# Tuning a minibinder against a GIY-YIG domain protein

A tyrosine on a strand sits amid the site studied here, with small hydrophobic patches and charged side chains around it. It belongs to the target, a GIY-YIG domain-containing protein from Alphaproteobacteria. All structures and outcomes below come from computation, and none from measurement.

Target: MRILFAQMYNLSEHEIKLVRGVVGIYFIFLATPGITYPFASSRLIYIGMSGSNQNSIAMRLRGHLTGQSGNLGVMNYANTHNLKFTYYSADVLRSYGPENIYDMERFFLSNFLSHHGSYPICNGQGGREIADVSNGISAEVDWDFFS

Starting binder: PSIVLKLLKKLIKALKDADPSDAPFFRTLLDIVHHGFMQEVEEKAENGDEDKEEDKKEIKEFFKKQELFDKLMLKLLEKDDDFFDDEAEDN

Structure prediction before any mutation:
């Protein structure tokens, strides 16, 4: 089964409202140009998660824009580049298996690492490392959406 | 015509009468419809059943309807000035 992306929105106060109350995984990327990762280029700079509708995808994205998230890399890119986002709601992600949202976040990060040779540039910078995982998810991710 | 495109049209129609508190529900339904459409497109390409002219027209129409959906959603949410914290309390 393939995980495809097609929805693309500006990372802005206006369009963030579209994911109000949504729980799931979100992907922040550059409009242009791509980042040269060790194995392949990608516009993707950050993979994040919301596990609660009290701290929804919209809330987390807004925190990235305002700097309240503490992710300086995303904030610096937001101030110097046009950023976009896409997402997968938890309800859609459940169709790929009985895994919880934390396993899906780990899956996307591990899968990106495998295909690009590095985590997204704004993930895991000097912080907690994601354990080497081979979780039970066998989906193919269309990372070319971000190239 | 795609069943998924028909579902999107029905969803747009229902959105016009929606309450702002239903916004996350409508977003989830759109995401399911969107996922189904993309899987349908991928299956056609893999099976060699692709008709590039027809597929281009259908894809163009789907994204046009999705843009309309997003426009209506943003207009619905503008009537409710609470950004998110207060709405998250509503369950």
């Amino acid at each position: 089964m393939r995980i495809l992306f097609a929805q693309m929105y500006n990372l802005s106060e206006h369009e963030i409202k579209l994911v109000r109350g949504v729980v799931g995984i979100y992907f922040i990327f550059l409009a242009t140009p791509g980042i040269t990762y060790p194995f392949a280029s990608s516009r993707l700079i950050y993979i994040g998660m919301s596990g609660s509708n009290q701290n929804s995808i919209a809330m987390r994205l807004r925190g990235h824009l305002t700097g309240q998230s503490g992710n300086l890399g995303v904030m610096n890119y937001a101030n110097t580049h046009n950023l976009k986002f896409t997402y997968y709601s938890a309800d859609v992600l459940r169709s790929y298996g009985p895994e919880n949202i934390y396993d899906m976040e780990r899956f996307f990060l591990s899968n990106f690492l495998s295909h690009h040779g590095s985590y997204p540039i704004c993930n895991g910078q000097g912080g907690r490392e994601i354990a080497d995982v081979s979780n039970g998810i066998s989906a193919e991710v269309d990372w070319d959406f971000f190239s | 015509p795609s069943i998924v495109l028909k579902l999107l049209k029905k969803l747009i129609k229902a959105l016009k009468d929606a309450d702002p508190s239903d916004a996350p529900f409508f977003r989830t339904l759109l995401d399911i419809v969107h996922h189904g459409f993309m899987q349908e497109v991928e299956e056609k390409a893999e099976n060699g059943d692709e008709d590039k002219e027809e597929d281009k027209k259908e894809i163009k129409e789907f994204f046009k309807k999705q843009e309309l959906f997003d426009k209506l959603m943003l207009k619905l949410l503008e009537k409710d000035d609470d950004f998110f914290d207060d709405e998250a309390e509503d369950n």

The 91-residue binder met the target through its second and third helices. A script chose the mutations, and each variant was built on and compared with the current lead, initially the starting design. Mutations always refer to the binder.

## 1. Asp31Glu + Asp80Asn + Phe83Lys + Ala88Pro

This variant was predicted to bind far worse, with no reliable placement on the target. In helix 2, Asp31 had hydrogen-bonded to the target's Gln7 and Tyr87, and glutamate's extra carbon may overshoot those partners. The other three mutations, near the binder's C-terminus, could also have contributed.

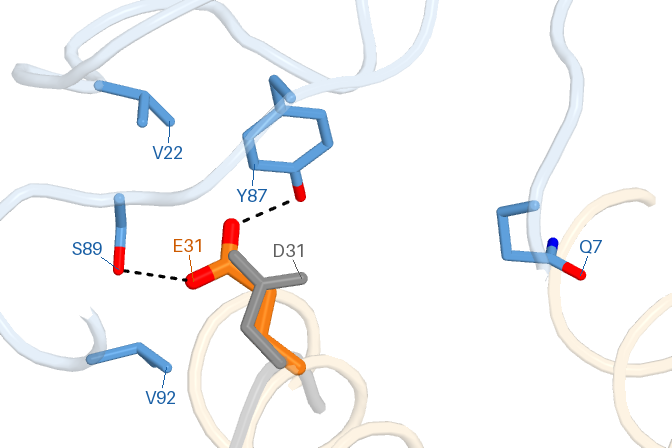
Asp31Glu near Gln7, Tyr87 and Ser89, with the old side chain gray, the new one orange and target residues blue. The close-ups each come from a single predicted structure, whose polar contacts are dashed; the text goes by what most predictions agree on, which may be fewer bonds.

## 2. His35Lys + Phe83Tyr

The modelled interface deteriorated. His35 had rested against the target's Val92 and Tyr96, whereas lysine reached Ser95 instead as the binder shifted. Position 83 also lost its backbone hydrogen bond to target Arg20. A long, flexible chain may fit the Val92 patch poorly.

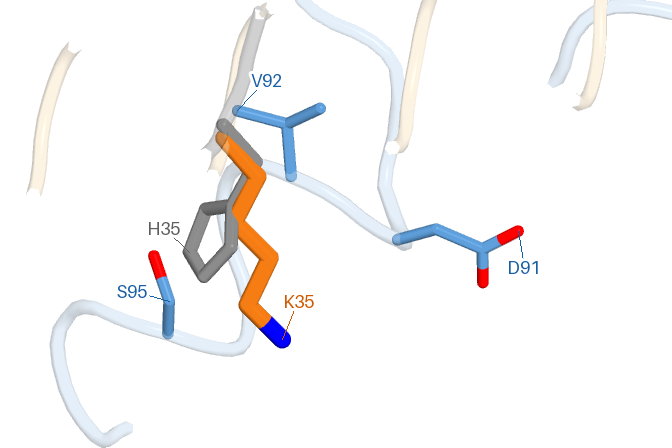
His35Lys near target Asp91, Val92 and Ser95, with the old binder laid onto the new pose.

## 3. Asp31Glu + Leu74Tyr

This pair was computed to be strongly unfavorable, leaving no trustworthy binding mode. Besides lengthening Asp31 again, it replaced a helix 3 leucine nestled against the target's His14 and Leu18. Tyrosine may be too bulky there, though either mutation could have been responsible.

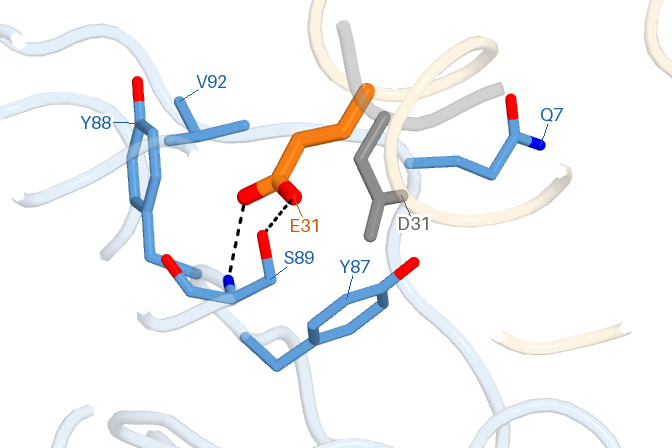
Asp31Glu beside target Gln7, Tyr87 and Ser89.

## 4. Asp80Glu + Asp85Ile

Predicted binding was essentially unchanged, so the current lead stayed. The longer Glu80 formed a salt bridge with target Arg20, which aspartate had only grazed, while position 85 stayed clear of the target. Exposed salt bridges compete with water, perhaps explaining the lack of benefit.

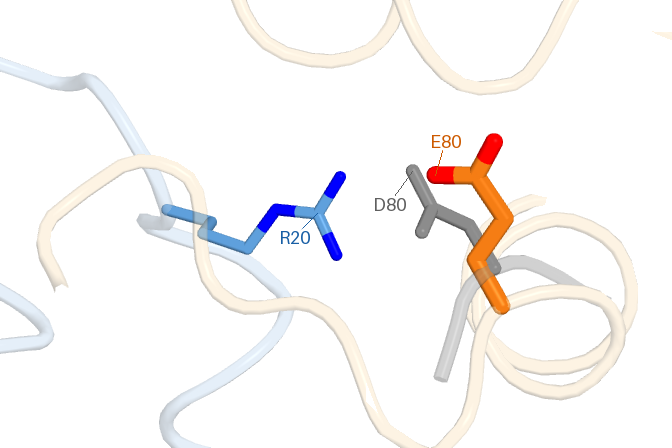
Asp80Glu and target Arg20.

## 5. Asp80Asn + Glu87Leu

The binder was predicted to bind more weakly. Both helix 3 acids had brushed target Arg20, and neither neutral replacement kept a contact. The binder's Phe84 also slipped off target Ile16 and Ala58. Losing two negative charges near an arginine may have loosened this end.

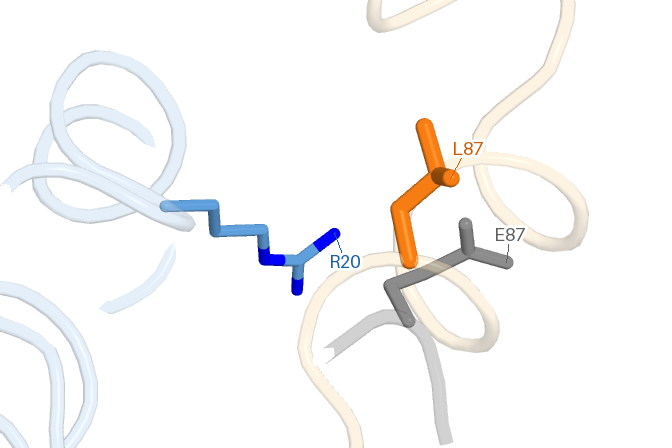
Glu87Leu and target Arg20.

## 6. Arg27Trp + Glu78His

The modelled interface deteriorated sharply, and no dependable pose emerged. Arg27, in helix 2, had hydrogen-bonded to the target's Tyr9, Tyr87 and Leu18 backbone while lying against Val22. A rigid tryptophan cannot reproduce that spread of donors. It is the likelier cause, since Glu78 had only skimmed target His14.

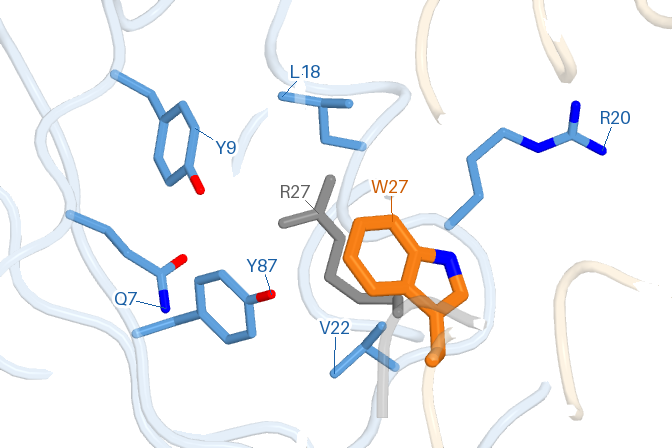
Arg27Trp among target Tyr9, Leu18, Val22 and Tyr87.

## 7. Asp31Ser + Glu87Asn

This variant was predicted to bind much more weakly and found no convincing placement. Serine is shorter than aspartate and uncharged, so it may fail to bridge target Gln7 and Tyr87. With the glutamate results, this suggested a narrow preference at position 31, although it was never mutated alone.

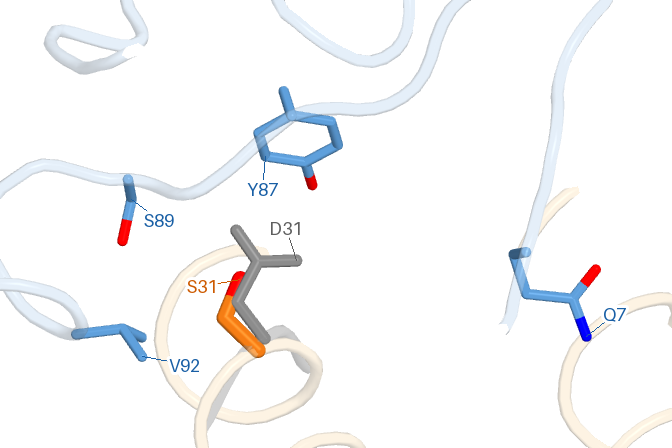
Asp31Ser near target Gln7, Tyr87 and Ser89.

## 8. Arg27Tyr + Asp70Ile

The combination was computed to be highly unfavorable, with the complex left uncertain. Arg27 and helix 3's Asp70 had both hydrogen-bonded to target Tyr9 and leaned on Leu18. Replacing them with an aromatic ring and a branched hydrocarbon probably dismantled that shared polar network.

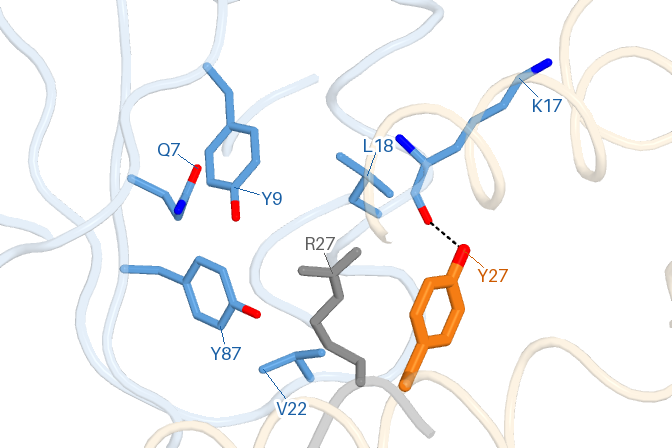
Arg27Tyr near target Tyr9, Leu18 and Tyr87.

## 9. Pro24Arg + Ile32Glu

Here the binder was predicted to bind worse. Arg24 kept proline's contact with the target's Gly21 loop and added a hydrogen bond to its backbone. However, Glu32 lost isoleucine's light touch on target Val92, and the binder's Arg27 left target Val22. Placing an acid near target Asp91 may also have cost something.

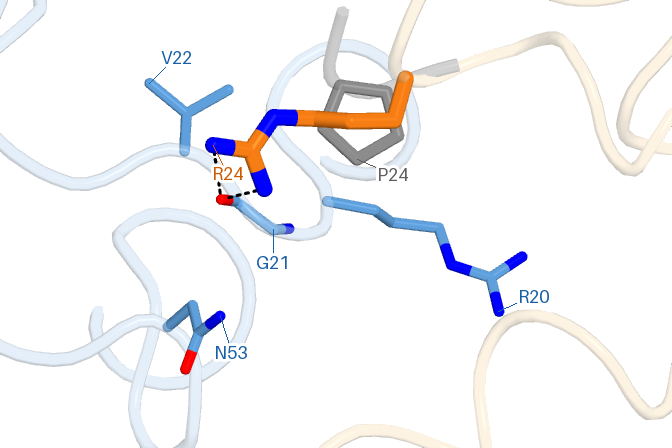
Pro24Arg beside target Arg20, Gly21 and Val22.

## 10. Gln66Leu + Leu74Glu

The modelled interface deteriorated severely, and the binder had no credible position. Gln66 had been marginal, just reaching target Gln7 and Tyr9. Leu74 had covered target His14 and Leu18, so a charge on that largely nonpolar patch is the more plausible problem.

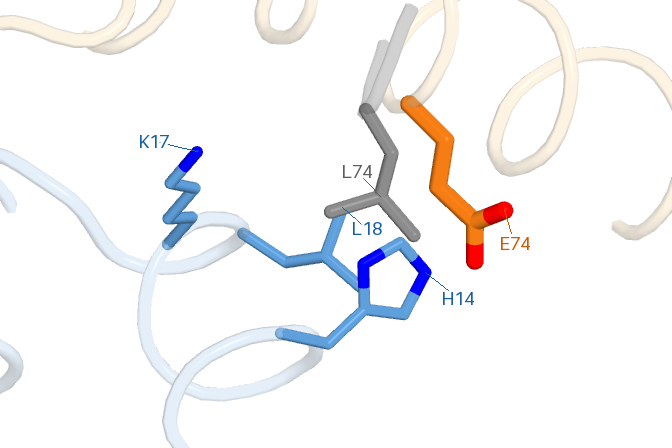
Leu74Glu near target His14, Lys17 and Leu18.

## 11. Glu78Asp + Phe84Trp

This variant was predicted to bind more tightly and became the current lead. The shorter Asp78 turned a glancing contact into a hydrogen bond with target His14 and a salt bridge with Lys17. Trp84 kept phenylalanine's contacts with target Ile16, Ala58 and Met59, trading Lys17 and Arg20 for Arg62. Better charge pairing, the broader ring or both could explain the gain.

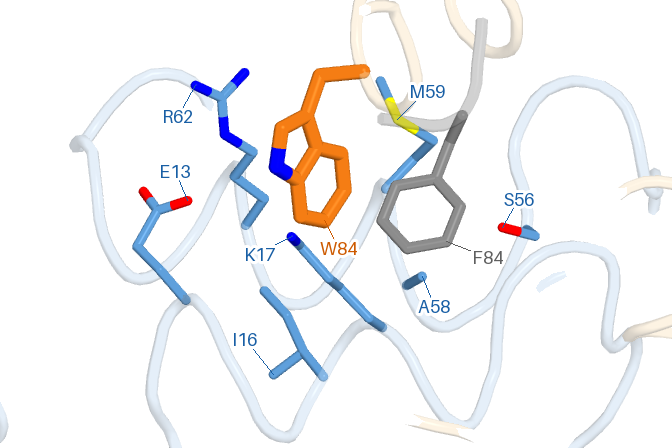
Phe84Trp among target Ile16, Ala58, Met59 and Arg62.

## 12. Thr28Phe + Ile32Tyr + Met38Phe + Trp84Asp

The set was computed to be very unfavorable. The three new rings in helix 2 reached only the target residues their predecessors had: Asp91, Val92, Leu4 and Ala6. Asp84 abandoned the patch around target Ile16 and Met59. Losing that nonpolar cover probably mattered, though crowding by the rings remains possible.

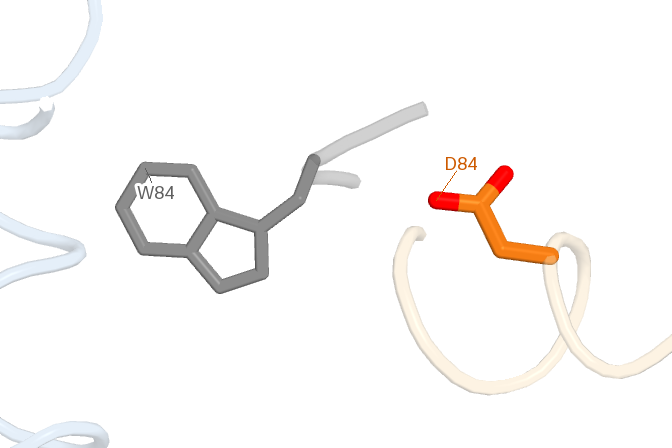
Trp84Asp, with the old binder laid onto the new pose and no target residue close enough to draw.

## 13. His35Asn + Met73Ser

The modelled interface improved, and both mutations were carried forward. Asn35 stayed against target Val92 and added hydrogen bonds to Tyr88 and Tyr96, a job suited to a compact amide. Ser73 gave up most of methionine's contact with target Leu18. The contacts point to asparagine, but the two were not tested separately.

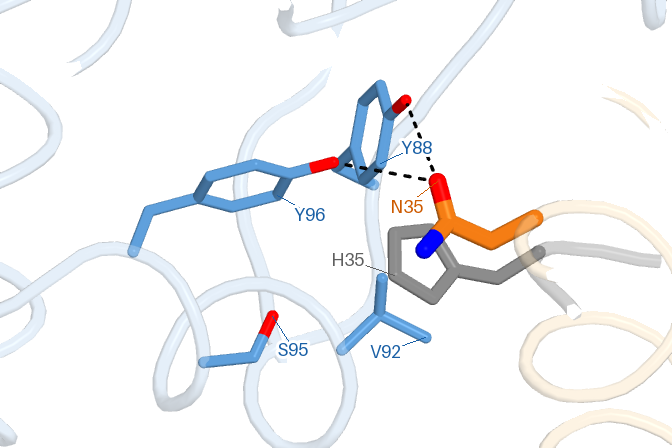
His35Asn with target Tyr88, Val92 and Tyr96.

## 14. His34Gln + Gln66Leu

Predicted binding held level, and neither mutation was kept. Gln34 retained histidine's contact with target Ala6 but lost Gln7, against which Leu66 now settled. That Leu66 was tolerated here strengthens the suspicion of Leu74Glu in variant 10.

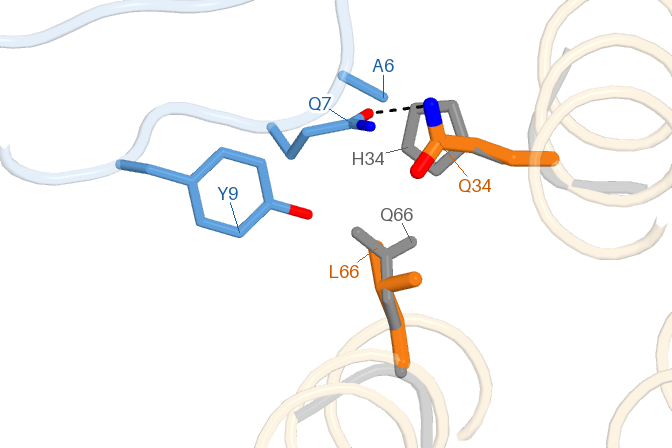
His34Gln + Gln66Leu near target Ala6, Gln7 and Tyr9.

## 15. Asn35Arg + Ala88Asp

This pair was predicted to bind worse. Arg35 hydrogen-bonded to target Ser95 and Tyr96 but left Tyr88 and Val92, while the binder's Met38 and Phe63 came away from target Ala6. Asp88, in the tail, only brushed the target. As with lysine, a long cation at 35 seemed to overreach.

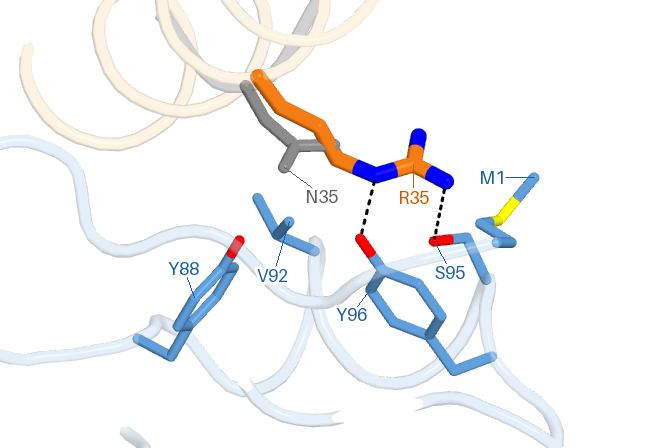
Asn35Arg near target Tyr88, Val92, Ser95 and Tyr96.

## 16. Thr28Val + Ile32Phe + His34Gln + Phe83Val

These mutations were computed to be favorable, and all four entered the current lead. Phe32 lay across target Asp91 and Val92, where isoleucine had hardly reached, and the binder's Asp31 gained a hydrogen bond to target Ser89. Val28 still met target Asp91, Gln34 kept Ala6, and Val83 let go of Arg20. Phenylalanine's extra coverage may have helped, but tyrosine had not achieved it in variant 12, so ring size alone is no explanation.

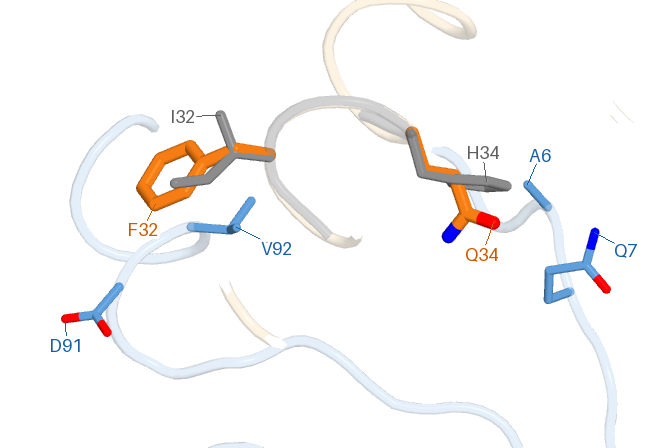
His34Gln + Ile32Phe near target Ala6, Gln7, Asp91 and Val92.

## 17. Leu30Phe + Lys71Glu

The modelled interface neither improved nor deteriorated appreciably, so the current lead stood. Neither original residue had steadily contacted the target. Phe30 just reached target Tyr9 and Glu71 stayed away, consistent with both lying outside the core interface.

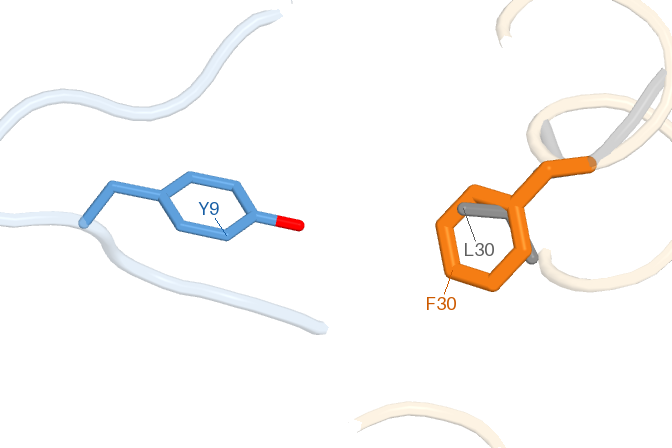
Leu30Phe and target Tyr9.

## 18. Asn47Ser + Glu87Met

This variant was predicted to bind about as well as the current lead and was not adopted. Position 47 remained away from the target, and Met87 lost only a faint contact with target Met59. Elsewhere, the binder's Gln34 picked up a hydrogen bond to target Gln7 without evident benefit.

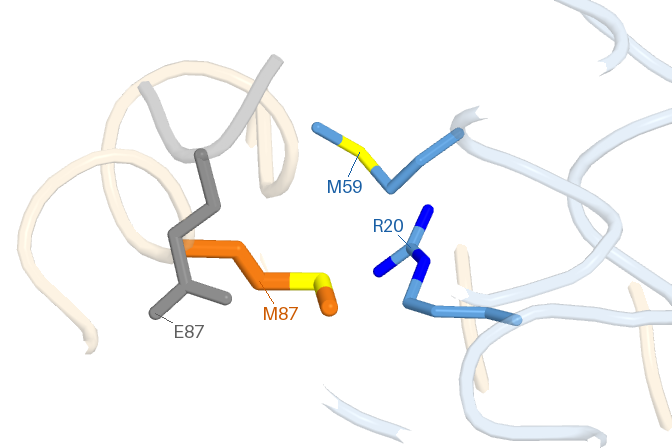
Glu87Met near target Arg20 and Met59.

## 19. Gln39Asp + Asp78Asn

The binder was predicted to bind far more weakly, with no reliable pose. Gln39 had hydrogen-bonded to the target's Arg2 backbone and Tyr96, and aspartate is shorter and lacks the amide donor. Asn78 removed the charge that paired with target Lys17. Either loss, at opposite ends of the interface, could have been decisive.

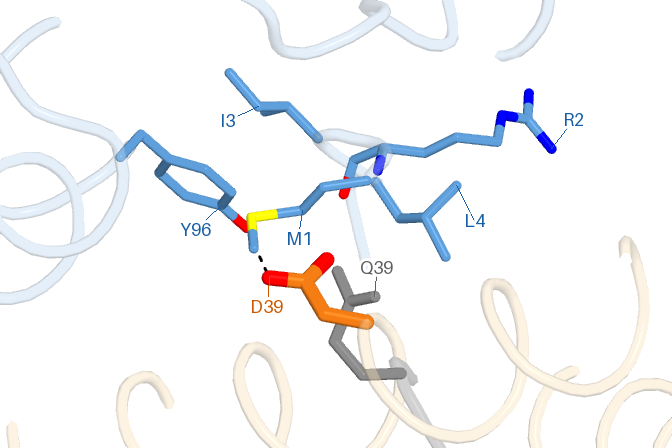
Gln39Asp near target Arg2, Leu4 and Tyr96.

## The resulting design

Variant 16 was the best overall, with a confidently modelled interface and far better predicted binding than the start. It carried Thr28Val + Ile32Phe + His34Gln + His35Asn + Met73Ser + Glu78Asp + Phe83Val + Phe84Trp.

Final binder: PSIVLKLLKKLIKALKDADPSDAPFFRVLLDFVQNGFMQEVEEKAENGDEDKEEDKKEIKEFFKKQELFDKLSLKLLDKDDDVWDDEAEDN

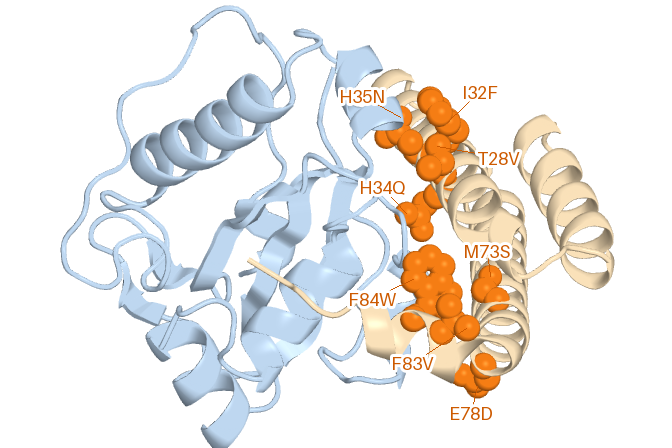
The final complex, with the target pale blue, the binder pale orange and side chains that differ from the start as orange spheres.

## What the target wants

Because mutations came in groups, these preferences are inferences. At the center, the predictions favor binder Arg27, Asp31 and Asp70, hydrogen-bonding to the target's Tyr9 and Tyr87. Along helix 2, they favor Phe32 over target Val92, a compact Asn35 between target Tyr88 and Tyr96, and Gln39 reaching the target's Arg2 backbone.

On helix 3, they favor Leu74 against target Leu18, Asp78 beside target His14 and Lys17, and an aromatic residue at 84. That ring's exact seat is less certain, since Trp84 lay against target Arg20 in the final model.

The predictions argue against aromatics at 27, a longer or shorter side chain at 31, long cations at 35, tyrosine at 74, and acids at 39, 74 or 84. Extra hydrogen bonds or salt bridges at the rim did not reliably improve predicted binding, so the central polar network and its nonpolar neighbors should be preserved first.